Side-chain requirements of a minibinder against 6-carboxy-5,6,7,8-tetrahydropterin synthase

The site on bacterial 6-carboxy-5,6,7,8-tetrahydropterin synthase mixes aromatic and aliphatic side chains with carboxylates, histidines and exposed backbone. A binder has to cover the nonpolar surface without leaving the neighbouring polar groups short of partners. All complexes here are modelled, and every binding outcome is a prediction drawn from them, not a measurement.

Target sequence: MYRLKTSATFDSAHFLAGYDGKCANIHGHCWRIEAEFSGEELEPVGQERGMLMDFSVIKKAVRSLADSFDHTFIFEEGSLRPATISALTDEGFSLTPVPFRPTAENFAKCFFDKFAAQGLPVTKVRVYETQDNCAEYEVD

Starting 76-residue minibinder: GDDEPLDEKDRALIARAERLAQRILDSGELTEELRAEMRALREKLLRRDEEKGSKRLIFAFEELMIAAIVAVMAAN

Predicted structure:
Amino acid sequence: MYRLKTSATFDSAHFLAGYDGKCANIHGHCWRIEAEFSGEELEPVGQERGMLMDFSVIKKAVRSLADSFDHTFIFEEGSLRPATISALTDEGFSLTPVPFRPTAENFAKCFFDKFAAQGLPVTKVRVYETQDNCAEYEVD
Amino acid sequence: GDDEPLDEKDRALIARAERLAQRILDSGELTEELRAEMRALREKLLRRDEEKGSKRLIFAFEELMIAAIVAVMAAN
Repeated sequence: MYRLKTSATFDSAHFLAGYDGKCANIHGHCWRIEAEFSGEELEPVGQERGMLMDFSVIKKAVRSLADSFDHTFIFEEGSLRPATISALTDEGFSLTPVPFRPTAENFAKCFFDKFAAQGLPVTKVRVYETQDNCAEYEVD
Repeated sequence: GDDEPLDEKDRALIARAERLAQRILDSGELTEELRAEMRALREKLLRRDEEKGSKRLIFAFEELMIAAIVAVMAAN
């Protein structure tokens, strides 16, 4: 089994609606996505011979996903009133609604699913919300 | 990069953003005066960040303003 790994970062704020603690308050992180792609066989011929796949492909995919969240405010759908959403967008802030509580665990699963939907051989995604705290989603 | 200590000018700009966020909270509404001040500060922070090749000031600003706006809207 060959494994390739790459990462990218994005800066986003979020909050955990209804949580009893500091995370219910809006706060920001420099998030890091670390993704692992795996396969049994290397390319036998051509430009990519000896590679599982070109690093440029996975680097672009991971960076593009990170960039789509960068400098947006991530919030769970239904956790803000429409008037609040309008007040933020009217002032030019970028918002990213998500259909789950925006925890590192849910981001790891979400990002995994997005890479899989692109047809990439993703086997693990790890999301760091700080240097010390990360969540991981993988398939057996 | 973003790991460098903030200089005194940058700290002053962040403090200005903090005071603006507090004024929004104290006002209890997002008045046109506060909106204009927010846009003006945003432009200044964007220029400062561009000079330094950084996004640290604008990210701090966004966090502070979004938190203040959300809090005011929740109270109404």

In the starting design, binder helix 2 faces target Glu91, while helix 3 runs from target His71 past Phe93 and Ile26 to Arg81. Each candidate carries mutations in the binder and is compared with its parent, the best design so far.

1. Predicted binding, given Glu62→Lys + Met73→Glu + Asn76→Gln, drops sharply. In the parent, Glu62 lies against target Phe93, Met73 rests on target Ala83, Thr84 and Ala87, and the terminal Asn76 only grazes target Arg81. The candidate has no reliable placement on the target, so the loss cannot be traced to one mutation. The starting design remains the parent.

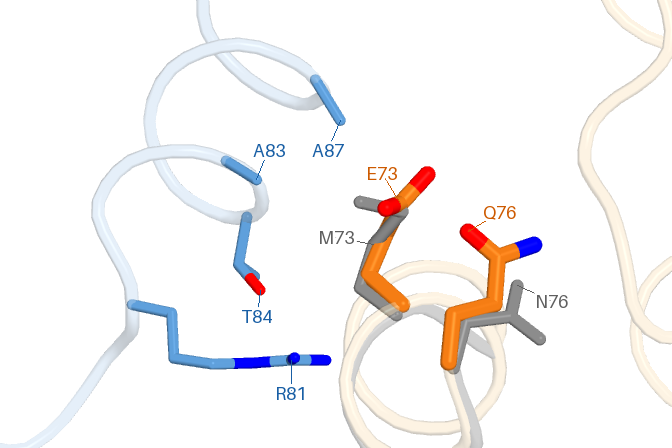
Met73→Glu and Asn76→Gln are overlaid on the parent's pose near target Arg81, Ala83, Thr84 and Ala87, with old side chains gray, new ones orange and target residues blue. Throughout, dashed lines are the polar contacts of just the one model drawn; a bond that most other predictions lack is treated as absent in the text.

2. If Arg19→Gln + Met38→Leu + Met73→Glu is applied, binding is expected to go up. Position 19, in helix 1, has no lasting target contact before or after. In helix 2, Leu38 keeps the methionine's contact with target Phe93 but leaves Glu91. In helix 3, Glu73 retains the backbone hydrogen bond to target Arg81 and the packing on Thr84 and Ala87, giving up Ala83. Elsewhere, binder Glu62 gains a hydrogen bond and packing with target His71, binder Leu30 reaches target Glu91, and binder Arg42 loses its bond to the backbone of target Gly92. The less flexible leucine may seat the helices better, although this candidate does not separate the mutations. All three are carried forward.

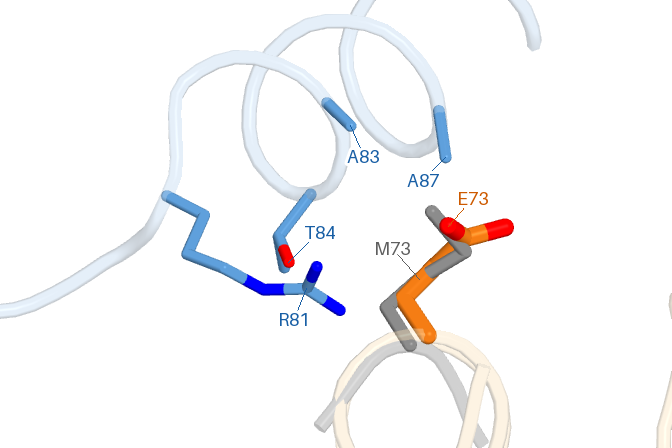
Met73→Glu is shown with target Arg81, Ala83, Thr84 and Ala87.

3. Per the model, Glu62→Arg + Ala67→Lys + Ala74→Ser probably lowers affinity by a wide margin. These helix 3 mutations remove the carboxylate bonded to target His71, put a long charged chain where alanine meets target Ile26, and alter a marginal contact with target Arg81. Either of the first two could be costly, but no dependable complex emerges to distinguish them. The parent is kept.

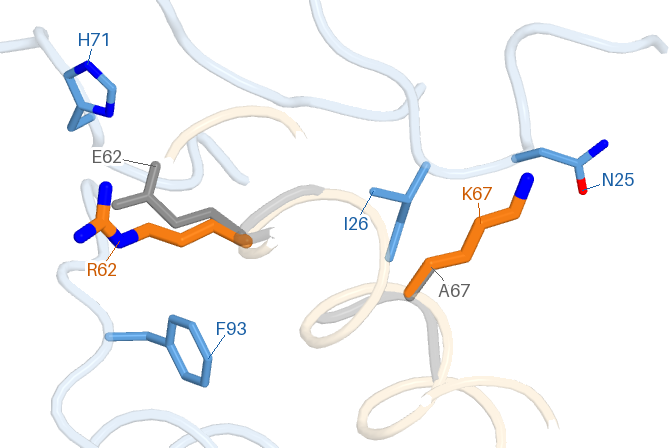
Glu62→Arg and Ala67→Lys are overlaid on the parent's pose beside target Asn25, Ile26, His71 and Phe93.

4. With Leu38→Ile + Phe61→Tyr + Glu73→Lys introduced, computed affinity falls steeply. Binder Leu38 and Phe61 both touch target Phe93, where altered branching or an added hydroxyl may fit poorly. Lys73 would also bring positive charge near target Arg81. These readings rest on the parent's structure, since the candidate's position is uncertain, and none of the mutations is retained.

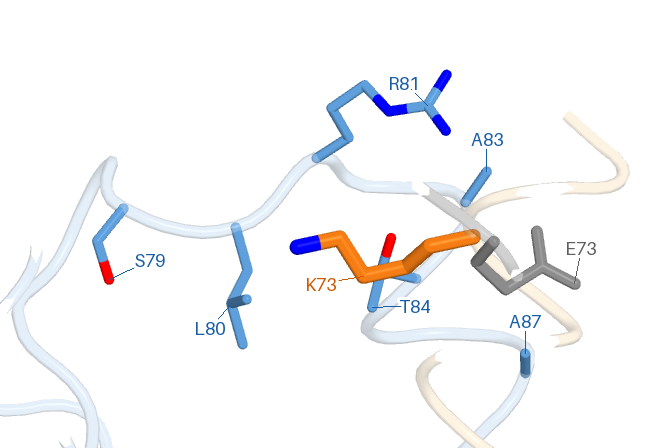
Glu73→Lys is overlaid on the parent's pose near target residues including Arg81, Thr84 and Ala87.

5. The Leu30→His variant is predicted to lose much of its affinity. Leu30 sits in a binder loop and leans on target Glu91. A polar ring may be a poor substitute for that aliphatic packing, or may disturb the loop itself. The candidate does not dock convincingly and is discarded, though this modest contact hardly explains so large a loss.

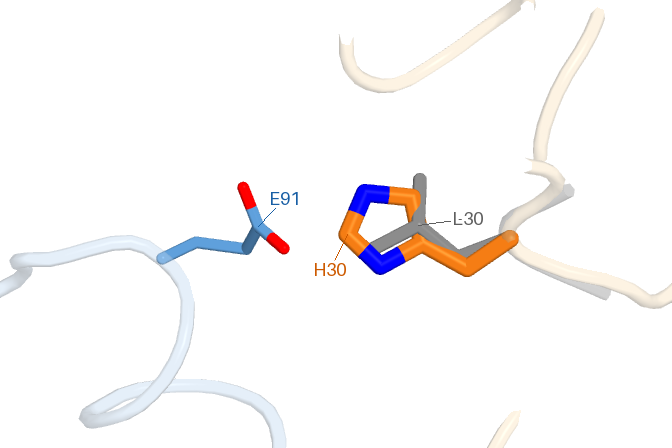
Leu30→His is overlaid on the parent's pose next to target Glu91.

6. Modelled binding, given Arg39→Tyr + Glu73→Asp + Ala74→His, drops. The binder adopts a different pose. Position 39 trades its salt bridge with target Glu91 for packing on Gly119 and Leu120. Binder Asp73 pairs with target Lys109 but sits near the like charge of Asp113, and binder His74 finds no steady partner. Losing the Arg39 bridge may help release the original pose, and the parent stands.

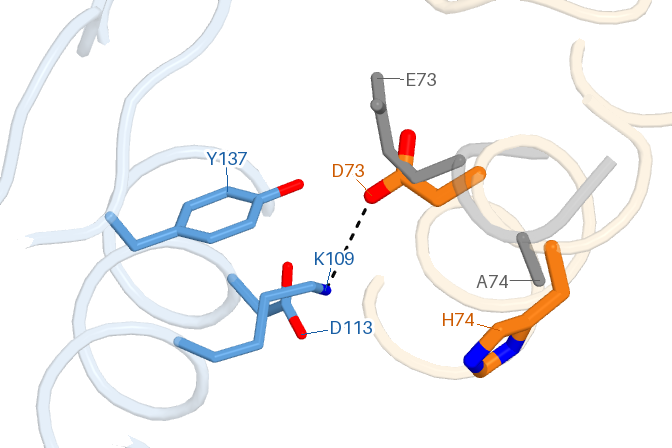
Glu73→Asp and Ala74→His are shown near target Lys109, Asp113 and Tyr137, with the parent overlaid on the candidate's pose.

7. If Glu62→Lys is applied alone, predicted binding goes far down. In the parent, Glu62 hydrogen-bonds to target His71 and lies against both His71 and Phe93. Lysine reverses the charge and cannot accept a hydrogen bond, which plausibly explains the lack of a well-defined complex. This rejected mutation may also account for the loss in candidate 1.

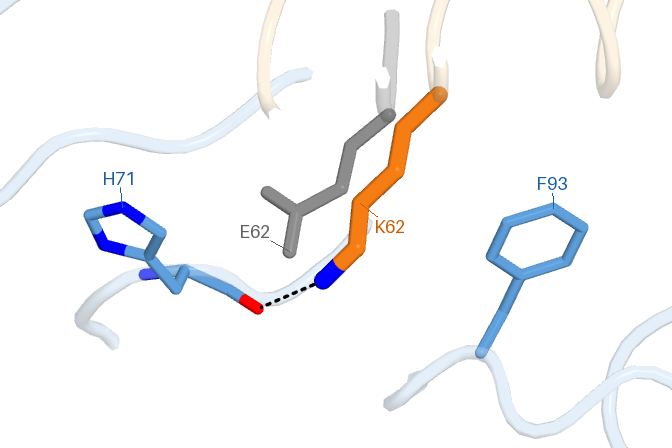
Glu62→Lys is shown with target His71 and Phe93.

8. Per the model, Leu38→Ile + Phe59→Tyr + Glu73→Val probably lowers affinity severely. Binder Phe59, in helix 3, nestles among target Asp11, Ser12, Gly28, His29 and His71, where a hydroxyl may lack room. Isoleucine and valine both branch close to the backbone, which tends to suit helices less well. With no trustworthy pose, the cause stays unresolved and the parent unchanged.

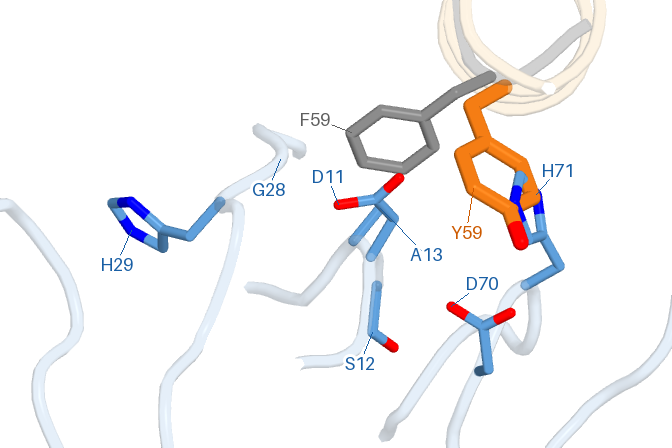
Phe59→Tyr is overlaid on the parent's pose among target residues including Asp11, Ser12, Gly28, His29 and His71.

9. With Ile66→Asn introduced, expected affinity falls heavily. Ile66, on helix 3, covers a hydrophobic cluster formed by target Ile26, Phe73, Leu88 and Phe93. An amide there would probably shed water without gaining hydrogen bonds in return. The model finds no settled arrangement for this candidate, and isoleucine stays.

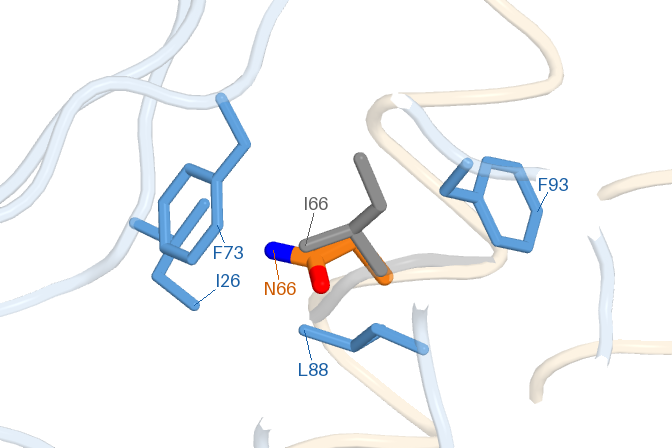
Ile66→Asn is overlaid on the parent's pose against target Ile26, Phe73, Leu88 and Phe93.

10. The Phe59→Tyr + Phe61→Trp + Val70→Leu variant is predicted to lose a great deal of affinity. Each mutation enlarges a helix 3 residue already in contact: Phe59 by target His29 and His71, Phe61 on target Phe93, and Val70 on target Ile26 and Thr84. Crowding is a reasonable inference, though there is no reliable complex to confirm it. The candidate is dropped.

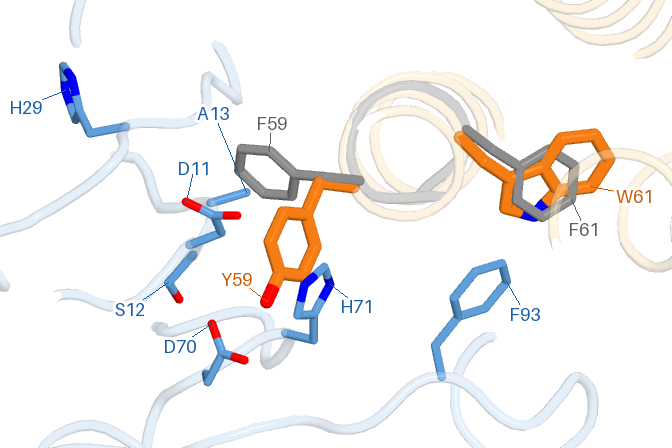
Phe59→Tyr and Phe61→Trp are overlaid on the parent's pose near target residues including Asp11, His29, His71 and Phe93.

11. Computed binding, given Arg42→Ser + Met65→Phe + Ile69→Met, drops sharply. Binder Arg42, in helix 2, hydrogen-bonds to the backbone of target Glu91 and touches Phe93, a reach that serine probably lacks. The other mutations reshape side chains facing target Phe93, Ala87 and Leu88. The candidate cannot be placed with confidence, so these effects remain entangled and the parent is kept.

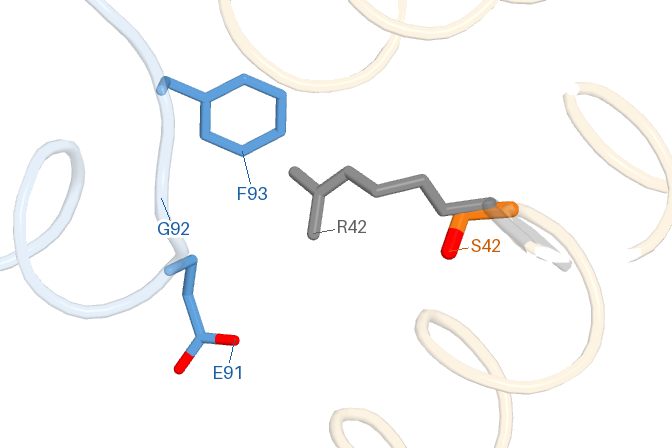
Arg42→Ser is overlaid on the parent's pose beside target Glu91, Gly92 and Phe93.

12. If Arg42→Ile is applied, binding is expected to go down greatly, and no clear pose results. Isoleucine offers nonpolar surface for target Phe93, but its side chain cannot donate a hydrogen bond to the Glu91 backbone. Like the serine in candidate 11, it is much shorter than arginine, suggesting that this position needs a long donor. Arginine is retained.

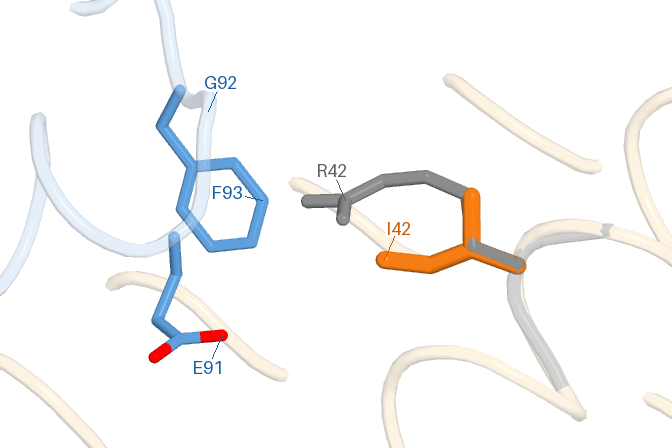
Arg42→Ile is overlaid on the parent's pose beside target Glu91, Gly92 and Phe93.

13. Per the model, Glu62→Arg alone probably lowers affinity drastically. Like lysine, arginine replaces the acceptor facing target His71 with a longer, positive side chain and leaves the binding mode undefined. The two single mutations together suggest that the carboxylate's charge, size or bonding matters, and Glu62 stays.

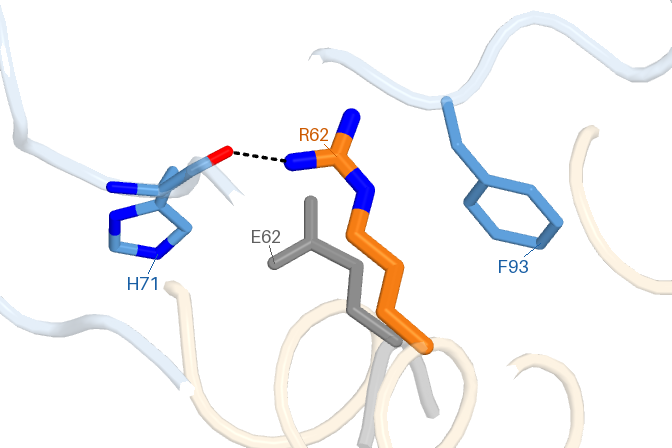
Glu62→Arg is shown with target His71 and Phe93.

14. With Leu38→Met introduced, predicted affinity falls. This reversion restores contact with target Glu91 alongside Phe93, but binder Glu62 no longer packs against target His71, nor binder Ile69 against target Ala87. It isolates Leu38 as a contributor to the gain in candidate 2, perhaps through the seating of helix 3. Leucine is kept.

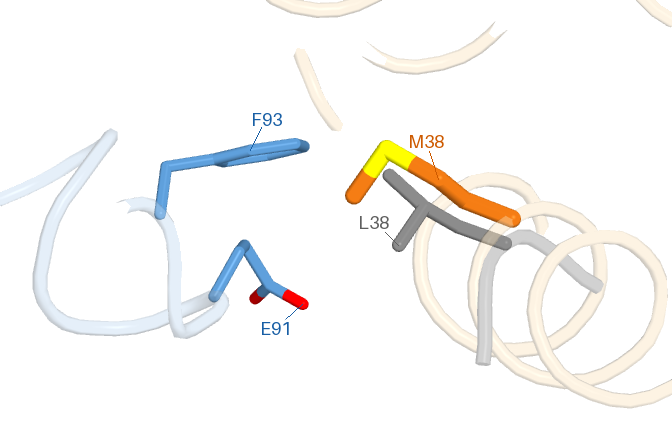
Leu38→Met is shown with target Glu91 and Phe93.

15. The Phe61→Tyr + Ile69→His + Ala74→Arg variant is expected to lose affinity on a large scale. It adds polar groups where binder Phe61 meets target Phe93 and binder Ile69 meets target Ala87 and Leu88, and it places a positive charge near target Arg81. Any of these could explain why no credible complex forms, and none is carried forward.

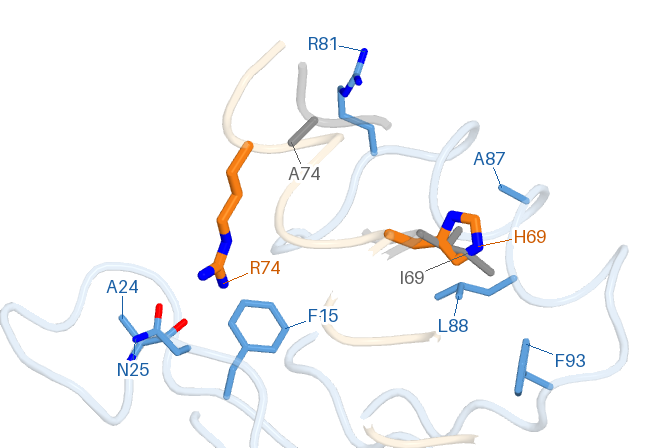
Ile69→His and Ala74→Arg are overlaid on the parent's pose near target residues including Arg81, Ala87, Leu88 and Phe93.

16. Predicted binding, given Leu34→Thr, rises sharply. Neither residue at this helix 2 position makes sustained contact with the target, and the only new contact is between binder Ile69 and target Phe93. The smaller side chain may let the binder's helices settle differently, but the contacts do not explain the size of the gain. The mutation is adopted.

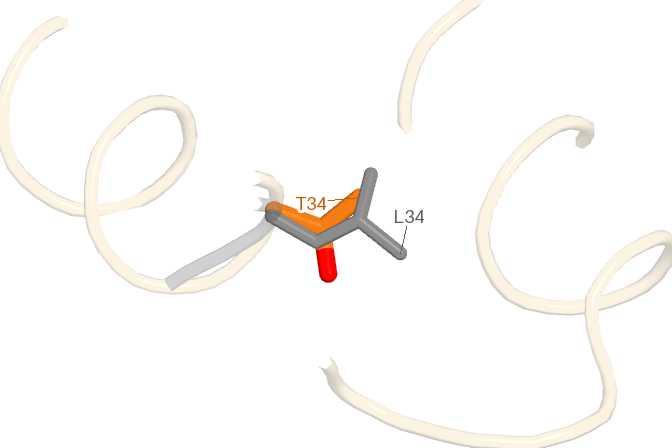
Leu34→Thr is shown with no target residue near enough to be drawn.

The best design overall is candidate 16, which carries Arg19→Gln + Leu34→Thr + Met38→Leu + Met73→Glu. It is predicted to bind far better than the starting design, with a confidently modelled interface.

Final sequence: GDDEPLDEKDRALIARAEQLAQRILDSGELTEETRAELRALREKLLRRDEEKGSKRLIFAFEELMIAAIVAVEAAN

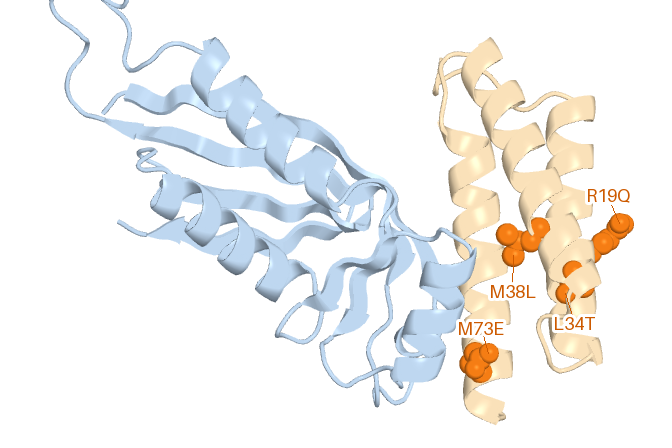
The whole final complex is shown with the target pale blue, the binder pale orange and the side chains that differ from the start as orange spheres.

The predictions favor a hydrophobic binder face around target Phe93, Leu88 and Ile26, built from Leu38, Phe61, Met65, Ile66, Ala67, Ile69 and Val70, with Phe59 lodged beside target His29 and His71. Polar binder residues border this face: Glu62 bonds to target His71, Arg42 reaches the backbone of target Glu91, Arg35 and Arg39 pair with that residue's carboxylate, and Lys55 pairs with target Asp70. Position 73 holds target Arg81 through a backbone bond with either methionine or glutamate.

Single mutations support leucine at binder positions 30 and 38 and, away from direct contact, threonine at 34. They argue against a positive charge at 62, a polar amide at 66 and a short nonpolar residue at 42. Larger aromatics at 59 and 61 also look unfavorable in the predictions, although that evidence comes only from combined mutations.